A histidine in a loop of HutX, a cytosolic heme carrier protein from Chrysiogenaceae, lies where the two chains of the starting antibody Fv meet the target. All structures and binding changes described here are predictions from a computational model, not experimental observations.

Target sequence: MTSVPETLQDEIRAIVEKNPSIMLSQLAREHGLEEGQIMPLLSPDMAVAVPADHFMDLWKEISQWKRITFIVVNEGMVVEVKGTLPQGSSGHGMFNLHEADNPLGGHIFIGKLGSIWLLSKPHFGVESHSVHFFTRENKPMFAVYVGRDPETRQLLEEVKNHFLTLKAKYGDHS

Starting design: VH: QVQLQESGPGLVKPSETLSLTCTVSGYPITDGDFLNWIRQPFGKGLEWMGYIWFKGKTAFNPSLKNRVTISRDTSKNQFSLKLSSVTAADTAVYYCAREGNKPYEYYWGQGTTVTVSS VL: DIQMTQSPSSLSASVGDRVTITCRASQDIAYSLNWYQQKPGKAPKLLIYYADRLQSGVPSRFSGSGSGTDYTFTISSLQPEDIATYFCQQQNIFTSTFGGGTKLEIK

Predicted starting complex, target first:
């Protein structure tokens, strides 16, 4: 990530080290940054990049996860969809979500996609793992969180293990 | 190997309906595929005519939309174009094209020339 | 309805030259722009999608760039086999429009 001054980079790293649960959206806003500019400043244990042109392969893998939370945030709302991530197909400049019996549908304009990050970071003090998608302008598009058992509220171990396998794959310079 | 082949009459009289079929081989067409028709008047550029997609949804070039019908028959692995009330201005090479499941898998037919003449 | 203005309409260049072709959209198309090569008597071949992503099997001398309304296609070192007509295509949302094309010739 270019154009973030070194002193600001060091400041951001220090803040996250002291408060690993800090909301990255808040941190970005307070320092005049886009959220995607913060991702490469996080430690390799916390954040691992996935090349944007791996979107289709990554989506195919994470659509097999038994439970996720799909999250979109904008100025006026947070939308959460819990369940499975639907399979989709590309066409007409979009990635199109049309899996039967999946309540999550629509279109992703993957031409706008600039970066993808695998993030292991506490969310409100609770262990969390998530996949974050950013525009070419480093703005958040959406995120997919590793799901939890609705009764125990623990992360689904099988899904968490697959997520960590992806992090190792992309973090080790295969 | 995926191939698309256009078929239909090469000569159509003015005011009649132009009807073409695209046969897809090597790949079964699916609901997620965008099945397009594009034409190219002789010596001119390409003009997108429209597509048929998921659950039979269609979109058409606004300049043509009241004359164009696109349909598909998945059991025959085919999709079709009808263009009504043709004039000499509709003389062109007509292409079918499939956009599908991998990033920008674009398969184009070889094209078929349709002449509108008395 | 989105209009695509492609320039130049024709271009003559020597082997090894850098060639650029531009497309301008009448409104923001958000990187939903493809570049095609068409040789005489043949269907178009996709070279670049999403403005700057190279299709599989396309030589690296071909590239695309741009954003918003203004997009550029570049051949870094022209080769004899690059004689063709080149088209841009926008696919923003649910409709599509092609540029008028650029006929490229080798001197």
């Amino acid at each position: 990530m270019t154009s973030v001054p070194e002193t600001l980079q060091d400041e951001i790293r220090a803040i996250v080290e002291k408060n690993p649960s800090i909301m990255l959206s808040q941190l970005a806003r307070e320092h005049g940054l886009e959220e995607g500019q913060i991702m490469p400043l996080l430690s390799p244990d916390m954040a691992v990049a996935v090349p944007a042109d791996h979107f289709m392969d990554l989506w195919k893998e994470i659509s097999q996860w038994k439970r996720i939370t799909f999250i979109v945030v904008n100025e006026g709302m947070v939308v959460e969809v819990k369940g499975t991530l639907p399979q989709g197909s590309s066409g007409h400049g979009m990635f199109n979500l049309h899996e039967a019996d999946n309540p999550l549908g629509g279109h992703i304009f993957i031409g706008k996609l600039g970066s993808i990050w695998l993030l292991s970071k506490p969310h409100f003090g609770v262990e969390s793992h998530s996949v974050h998608f950013f525009t070419r302008e480093n703005k958040p598009m959406f995120a997919v969180y590793v799901g939890r058992d609705p009764e125990t509220r623990q992360l689904l171990e099988e899904v968490k293990n697959h997520f960590l396998t992806l992090k190792a794959k992309y973090g080790d310079h295969s | 190997q995926v191939q698309l082949q256009e078929s239909g009459p090469g000569l159509v009289k003015p005011s009649e309906t132009l009807s073409l079929t695209c046969t897809v081989s090597g790949y079964p067409i699916t609901d997620g595929d965008f099945l397009n028709w594009i034409r190219q008047p002789f010596g001119k550029g390409l003009e997108w005519m429209g597509y048929i997609w998921f659950k039979g949804k269609t979109a058409f070039n606004p300049s043509l939309k009241n004359r164009v019908t696109i349909s598909r028959d998945t059991s025959k692995n085919q999709f079709s174009l009808k263009l009504s009330s043709v004039t000499a201005a509709d003389t062109a090479v007509y292409y079918c094209a499939r956009e599908g499941n991998k990033p920008y898998e674009y398969y184009w037919g070889q094209g078929t020339t349709v002449t509108v003449s008395s | 309805d989105i209009q695509m203005t492609q320039s130049p309409s024709s271009l003559s260049a020597s082997v090894g030259d850098r060639v650029t072709i531009t497309c301008r959209a009448s409104q923001d198309i958000a990187y939903s722009l493809n570049w095609y090569q068409q040789k005489p008597g043949k269907a178009p071949k996709l070279l670049i999608y999403y403005a700057d992503r190279l299709q599989s099997g396309v030589p690296s001398r071909f590239s695309g760039s741009g954003s918003g309304t203004d997009y550029t296609f570049t051949i870094s070192s022209l080769q004899p086999e690059d004689i063709a007509t080149y088209f841009c295509q926008q696919q923003n949302i649910f409709t599509s429009t092609f540029g008028g094309g650029t006929k490229l010739e080798i001197k």

Numbering is sequential along each chain. The histidine, target H92, is surrounded by heavy-chain F34 and Y51 and light-chain Q91 and T95. To one side, heavy-chain W53 and F54 cover target N96, H98 and H107. To the other, the light chain meets target I110, G111, K112, R136 and E137.

The first candidate changes heavy-chain Y to F at position 51 and light-chain F to H at position 94, and ranks about level with the start. F51 still rests against target H92, suggesting that the hydroxyl is dispensable. Light-chain H94 loses its hold on target M94 and H107, but neighbouring I93 reaches M94 and may compensate. Neither mutation is kept.

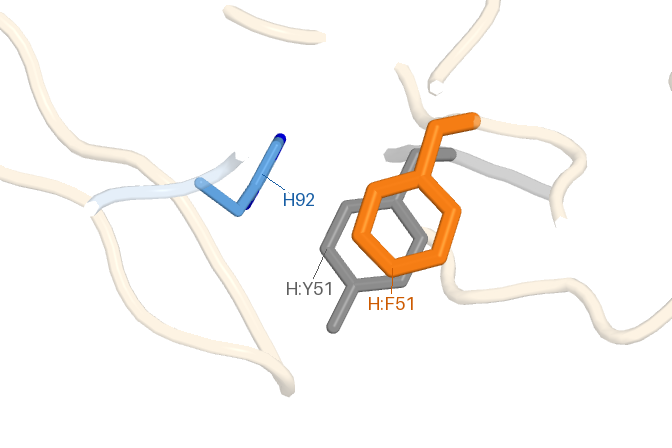
Heavy-chain Y to F at position 51 beside target H92, with the old side chain gray, the new one orange and the target blue. Throughout, dashed lines are the polar contacts of just the one model drawn; the discussion ignores those that don't recur across predictions.

Heavy-chain W to L at position 53, with light-chain D to M at position 52, ranks far worse. The model cannot place this candidate reliably. The mutations remove a broad ring from target N96 and H107 and a salt bridge from target R136, and either loss could be responsible.

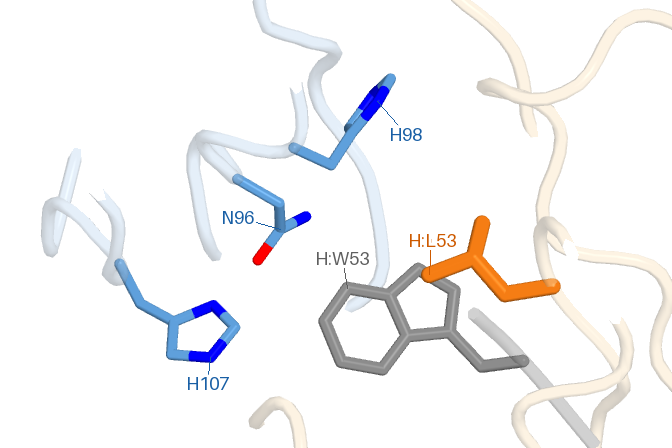
Heavy-chain W to L at position 53, with target N96, H98 and H107.

Changing heavy-chain P to E at position 103 and light-chain Y to E at position 50 leaves the ranking essentially unchanged. Neither residue at 103 holds a lasting contact. E50 gives up target G93 and I110 but retains G111 and the backbone hydrogen bond to R136. Heavy-chain Y104 now meets I110, perhaps offsetting the loss.

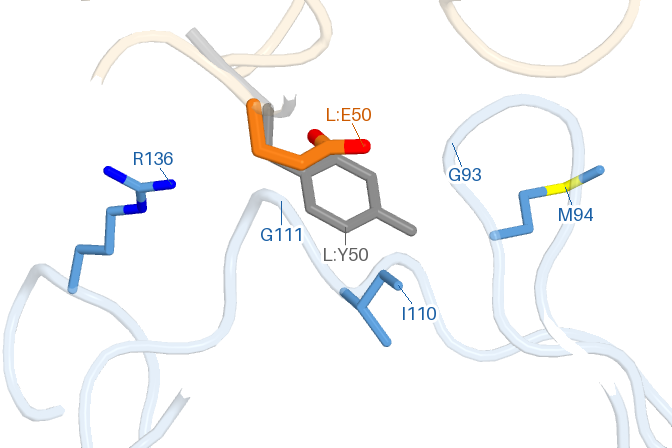
Light-chain Y to E at position 50, with target G93, M94, I110, G111 and R136.

Heavy-chain E to R at position 99 and light-chain R to L at position 53 together rank far worse, with no dependable binding geometry. E99 only grazes target G91 and H92, and a long, positive arginine may not fit there. Leucine removes a like charge near target R136, but also the hydrogen bond to the backbone of target L113.

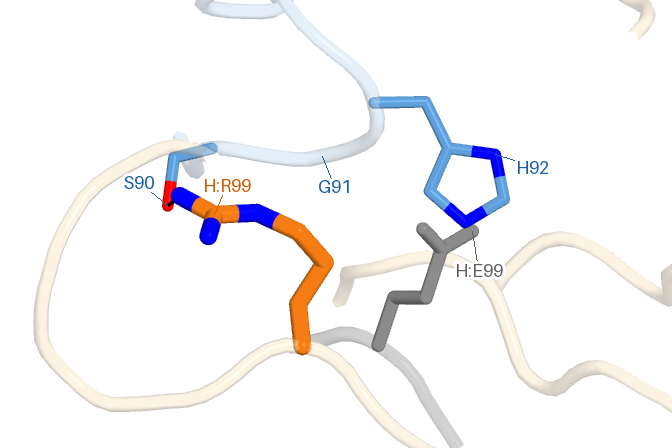
Heavy-chain E to R at position 99, with target S90, G91 and H92.

Two heavy-chain mutations, E to D at position 99 and N to Q at position 101, give a candidate that ranks better. D99 settles against target G91 and hydrogen-bonds to the backbone of H92, so the shorter acid appears to suit the loop. Q101 trades contact with target S89 for a light touch on S90. Both are carried forward in the best design so far.

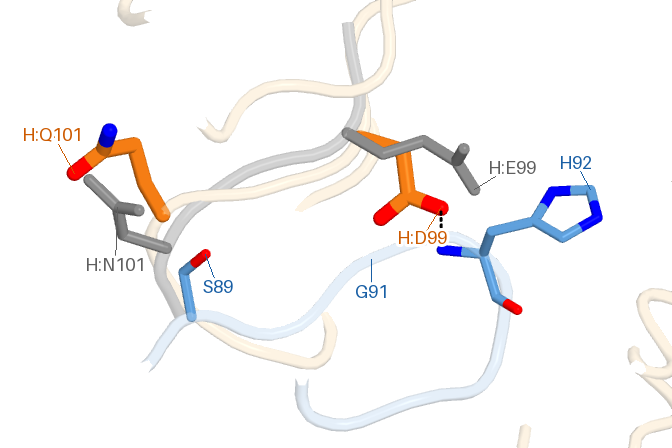
Heavy-chain E to D at position 99 and N to Q at position 101, with target S89, G91 and H92.

With heavy-chain Y to L at position 51 and light-chain Y to S at position 31, the design ranks far worse. L51 still touches target H92. Light-chain Y31 spans target G111, K112 and R136 and hydrogen-bonds to E137, whereas serine reaches only G111. New contacts nearby, including a salt bridge from light-chain D28 to target K112, apparently cannot replace the lost rings.

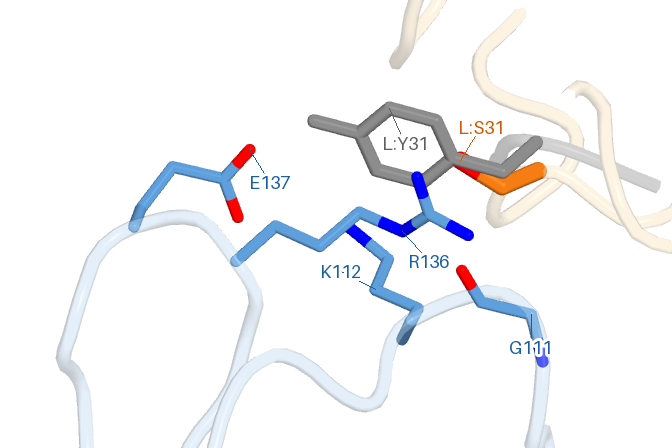
Light-chain Y to S at position 31, with target G111, K112, R136 and E137.

The next candidate, heavy-chain G to N at position 100 plus light-chain S to F at position 96, ranks far worse. Its position on the target is uncertain. The original small residues just brush target S90 and H92, respectively, so larger ones may crowd the loop.

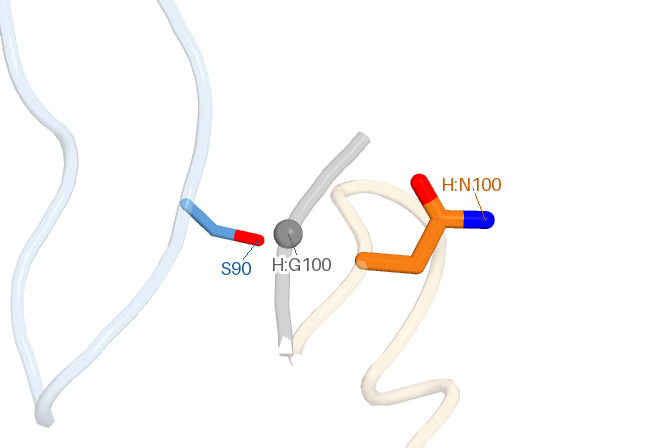
Heavy-chain G to N at position 100, beside target S90.

Mutating Y to R at both heavy-chain position 51 and light-chain position 31 ranks far worse. No reliable complex emerges. One ring is lost from target H92, and the other gives way to a positive charge that would lie near target K112 and R136, where repulsion is plausible.

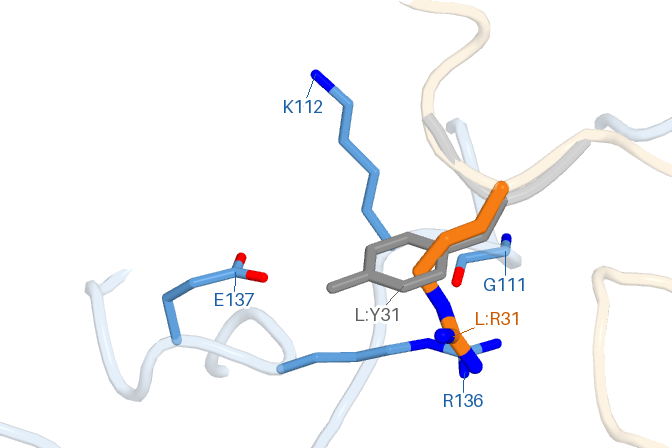
Light-chain Y to R at position 31, laid onto the earlier design's pose, with target G111, K112, R136 and E137.

Light-chain Y to H at position 50 and I to W at position 93 rank better as a pair. H50 loses contact with target G93 but keeps I110, G111 and the backbone hydrogen bond to R136. W93, like the isoleucine, lies against target F109 and makes a backbone hydrogen bond to H92. The larger ring may cover F109 more fully, though the contacts do not clearly explain the gain. Both mutations are kept.

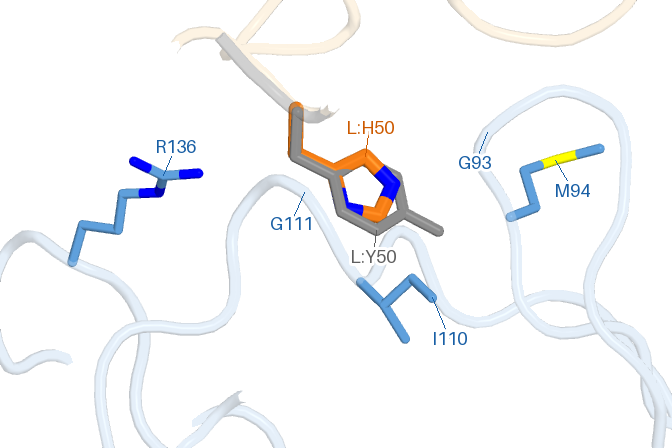
Light-chain Y to H at position 50, with target G93, M94, I110, G111 and R136.

A candidate with light-chain H to R at position 50 and F to Y at position 94 ranks worse than the best design so far. R50 preserves the histidine's contacts but adds positive charge near target R136, and light-chain R53 loses its hydrogen bond to target L113. Y94 leaves target M94 and H107 and only skims H92. Histidine at 94 loses the same contacts without a net penalty, so that loss alone may not explain the decline.

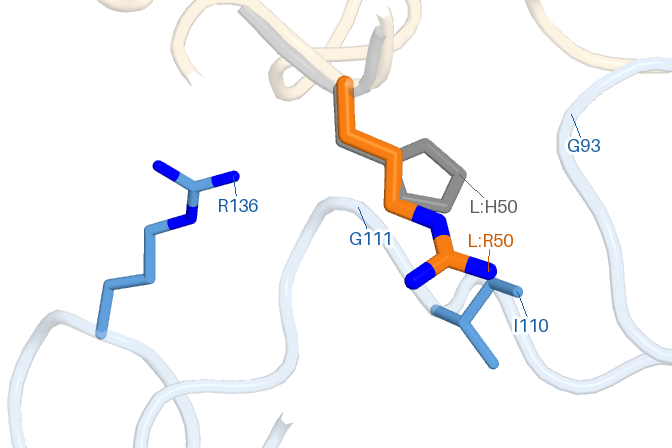
Light-chain H to R at position 50, with target G93, I110, G111 and R136.

Reverting heavy-chain D to E at position 99, alongside light-chain A to V at position 30, ranks worse. E99 keeps the hydrogen bond to the backbone of target H92 but no longer sits against G91, consistent with a preference for the shorter acid. V30 touches target K112 as alanine does, although its added bulk could also contribute.

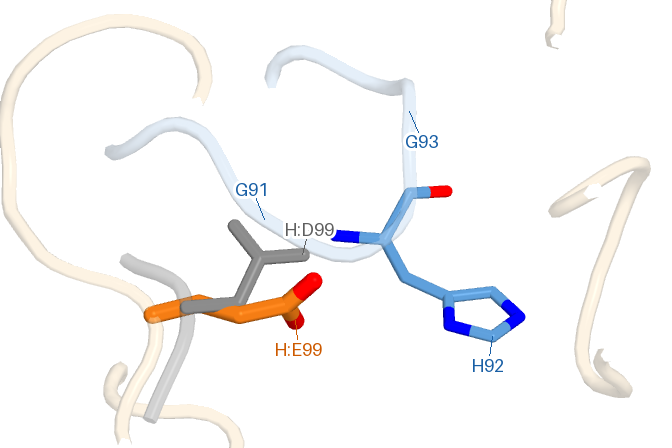
Heavy-chain D to E at position 99, with target G91, H92 and G93.

Heavy-chain F to Y at position 54 and Q to N at position 101 make little difference to the ranking. Y54 stays against target H98 and adds a hydrogen bond to its backbone, while N101 keeps one backbone hydrogen bond to target S90 and drops another. Unless these effects cancel, position 101 accepts either amide, which points to D99 as the source of the earlier gain. Neither mutation is adopted.

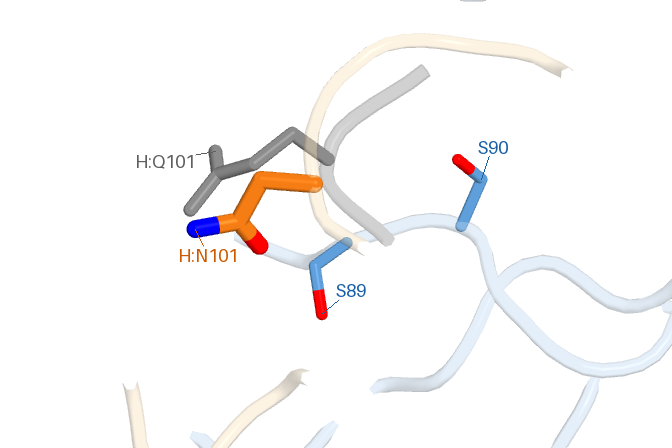
Heavy-chain Q to N at position 101, with target S89 and S90.

Heavy-chain Y to F at position 104, combined with light-chain A to S at position 30, ranks better. Y104 has no persistent contact in the preceding best design, whereas F104 nestles among target M56, S90, G93, M94 and I110. Losing the hydroxyl probably lets the ring enter this largely nonpolar patch. S30 adds a hydrogen bond to target K112 and may share the credit. Both are carried forward, although heavy-chain D99 loses its contacts with target G91 and H92.

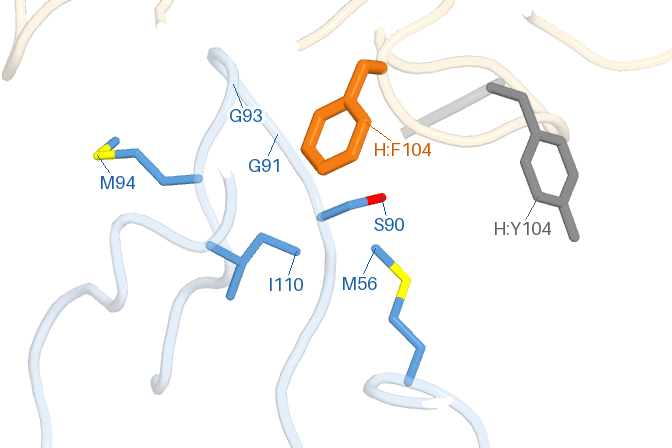
Heavy-chain Y to F at position 104, with the old binder laid onto the new pose and target M56, S90, G91, G93, M94 and I110 drawn.

Light-chain H to Q at position 50 and D to S at position 52 rank far worse. Q50 loses target I110 and the hydrogen bond that H50 now makes to the backbone of target G93. S52 reduces the salt bridge with target R136 to a hydrogen bond. Heavy-chain F104 also leaves target M56, while D99 regains its loop contacts. Since glutamate at 50 is tolerated earlier without reaching I110, the lost charge at 52 is a likely contributor.

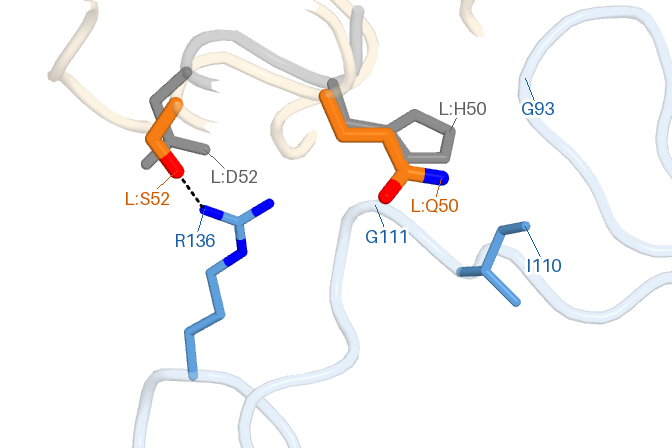
Light-chain H to Q at position 50 and D to S at position 52, with target G93, I110, G111 and R136.

The combination of heavy-chain Y to T at position 51 and light-chain Q to H at position 91 ranks far worse. T51 gains a hydrogen bond to target H92, while light-chain H91 touches target H92 and G93 but lacks the glutamine's bond to the G93 backbone. Despite further new contacts along the loop, heavy-chain W53 loses target N96 and H107, and F104 loses M56. This suggests that repacking around the histidine disturbs the surrounding aromatic contacts.

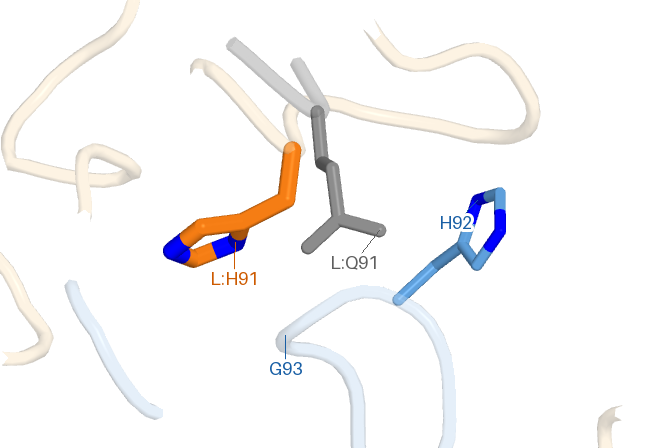
Light-chain Q to H at position 91, with target H92 and G93.

The best design overall carries heavy-chain D99, Q101 and F104 and light-chain S30, H50 and W93. It ranks far better than the start, and its interface is predicted with confidence.

Final design: VH: QVQLQESGPGLVKPSETLSLTCTVSGYPITDGDFLNWIRQPFGKGLEWMGYIWFKGKTAFNPSLKNRVTISRDTSKNQFSLKLSSVTAADTAVYYCARDGQKPFEYYWGQGTTVTVSS VL: DIQMTQSPSSLSASVGDRVTITCRASQDISYSLNWYQQKPGKAPKLLIYHADRLQSGVPSRFSGSGSGTDYTFTISSLQPEDIATYFCQQQNWFTSTFGGGTKLEIK

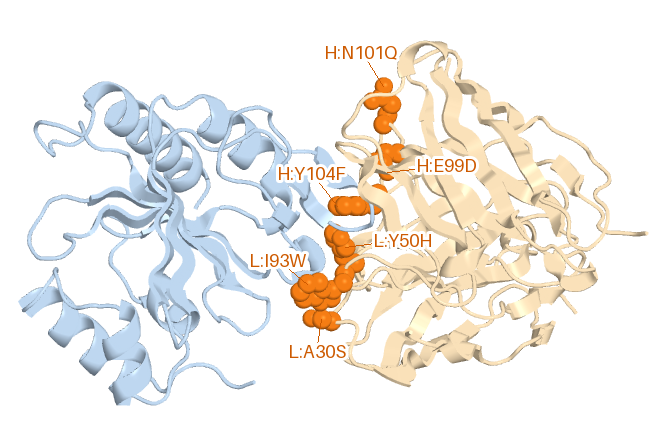
The final complex, with the target pale blue, the binder pale orange and the side chains that differ from the start as orange spheres.

The predictions favor enclosing the loop around target H92 and covering the adjacent surfaces with rings, although the paired mutations leave individual contributions uncertain. On the heavy chain, this means Y or F at 51 against target H92, W53 across target N96, H98 and H107, and F104 in the patch bounded by target M56, M94 and I110. The short acid D99 is preferred, even though it loses direct contact in the final model. On the light chain, the favored residues are W93 against target F109, H50 and Q91 bonding to the backbone of target G93, a small polar S30 at target K112, Y31 reaching target E137, and an acidic D52 opposite target R136.

The predictions argue against replacing the rings at heavy-chain 51 and 53 or light-chain 31 with non-aromatic residues, enlarging heavy-chain G100 or light-chain S96, and removing the charge of light-chain D52. They also disfavor new arginines beside the H92 loop or near the target's K112 and R136.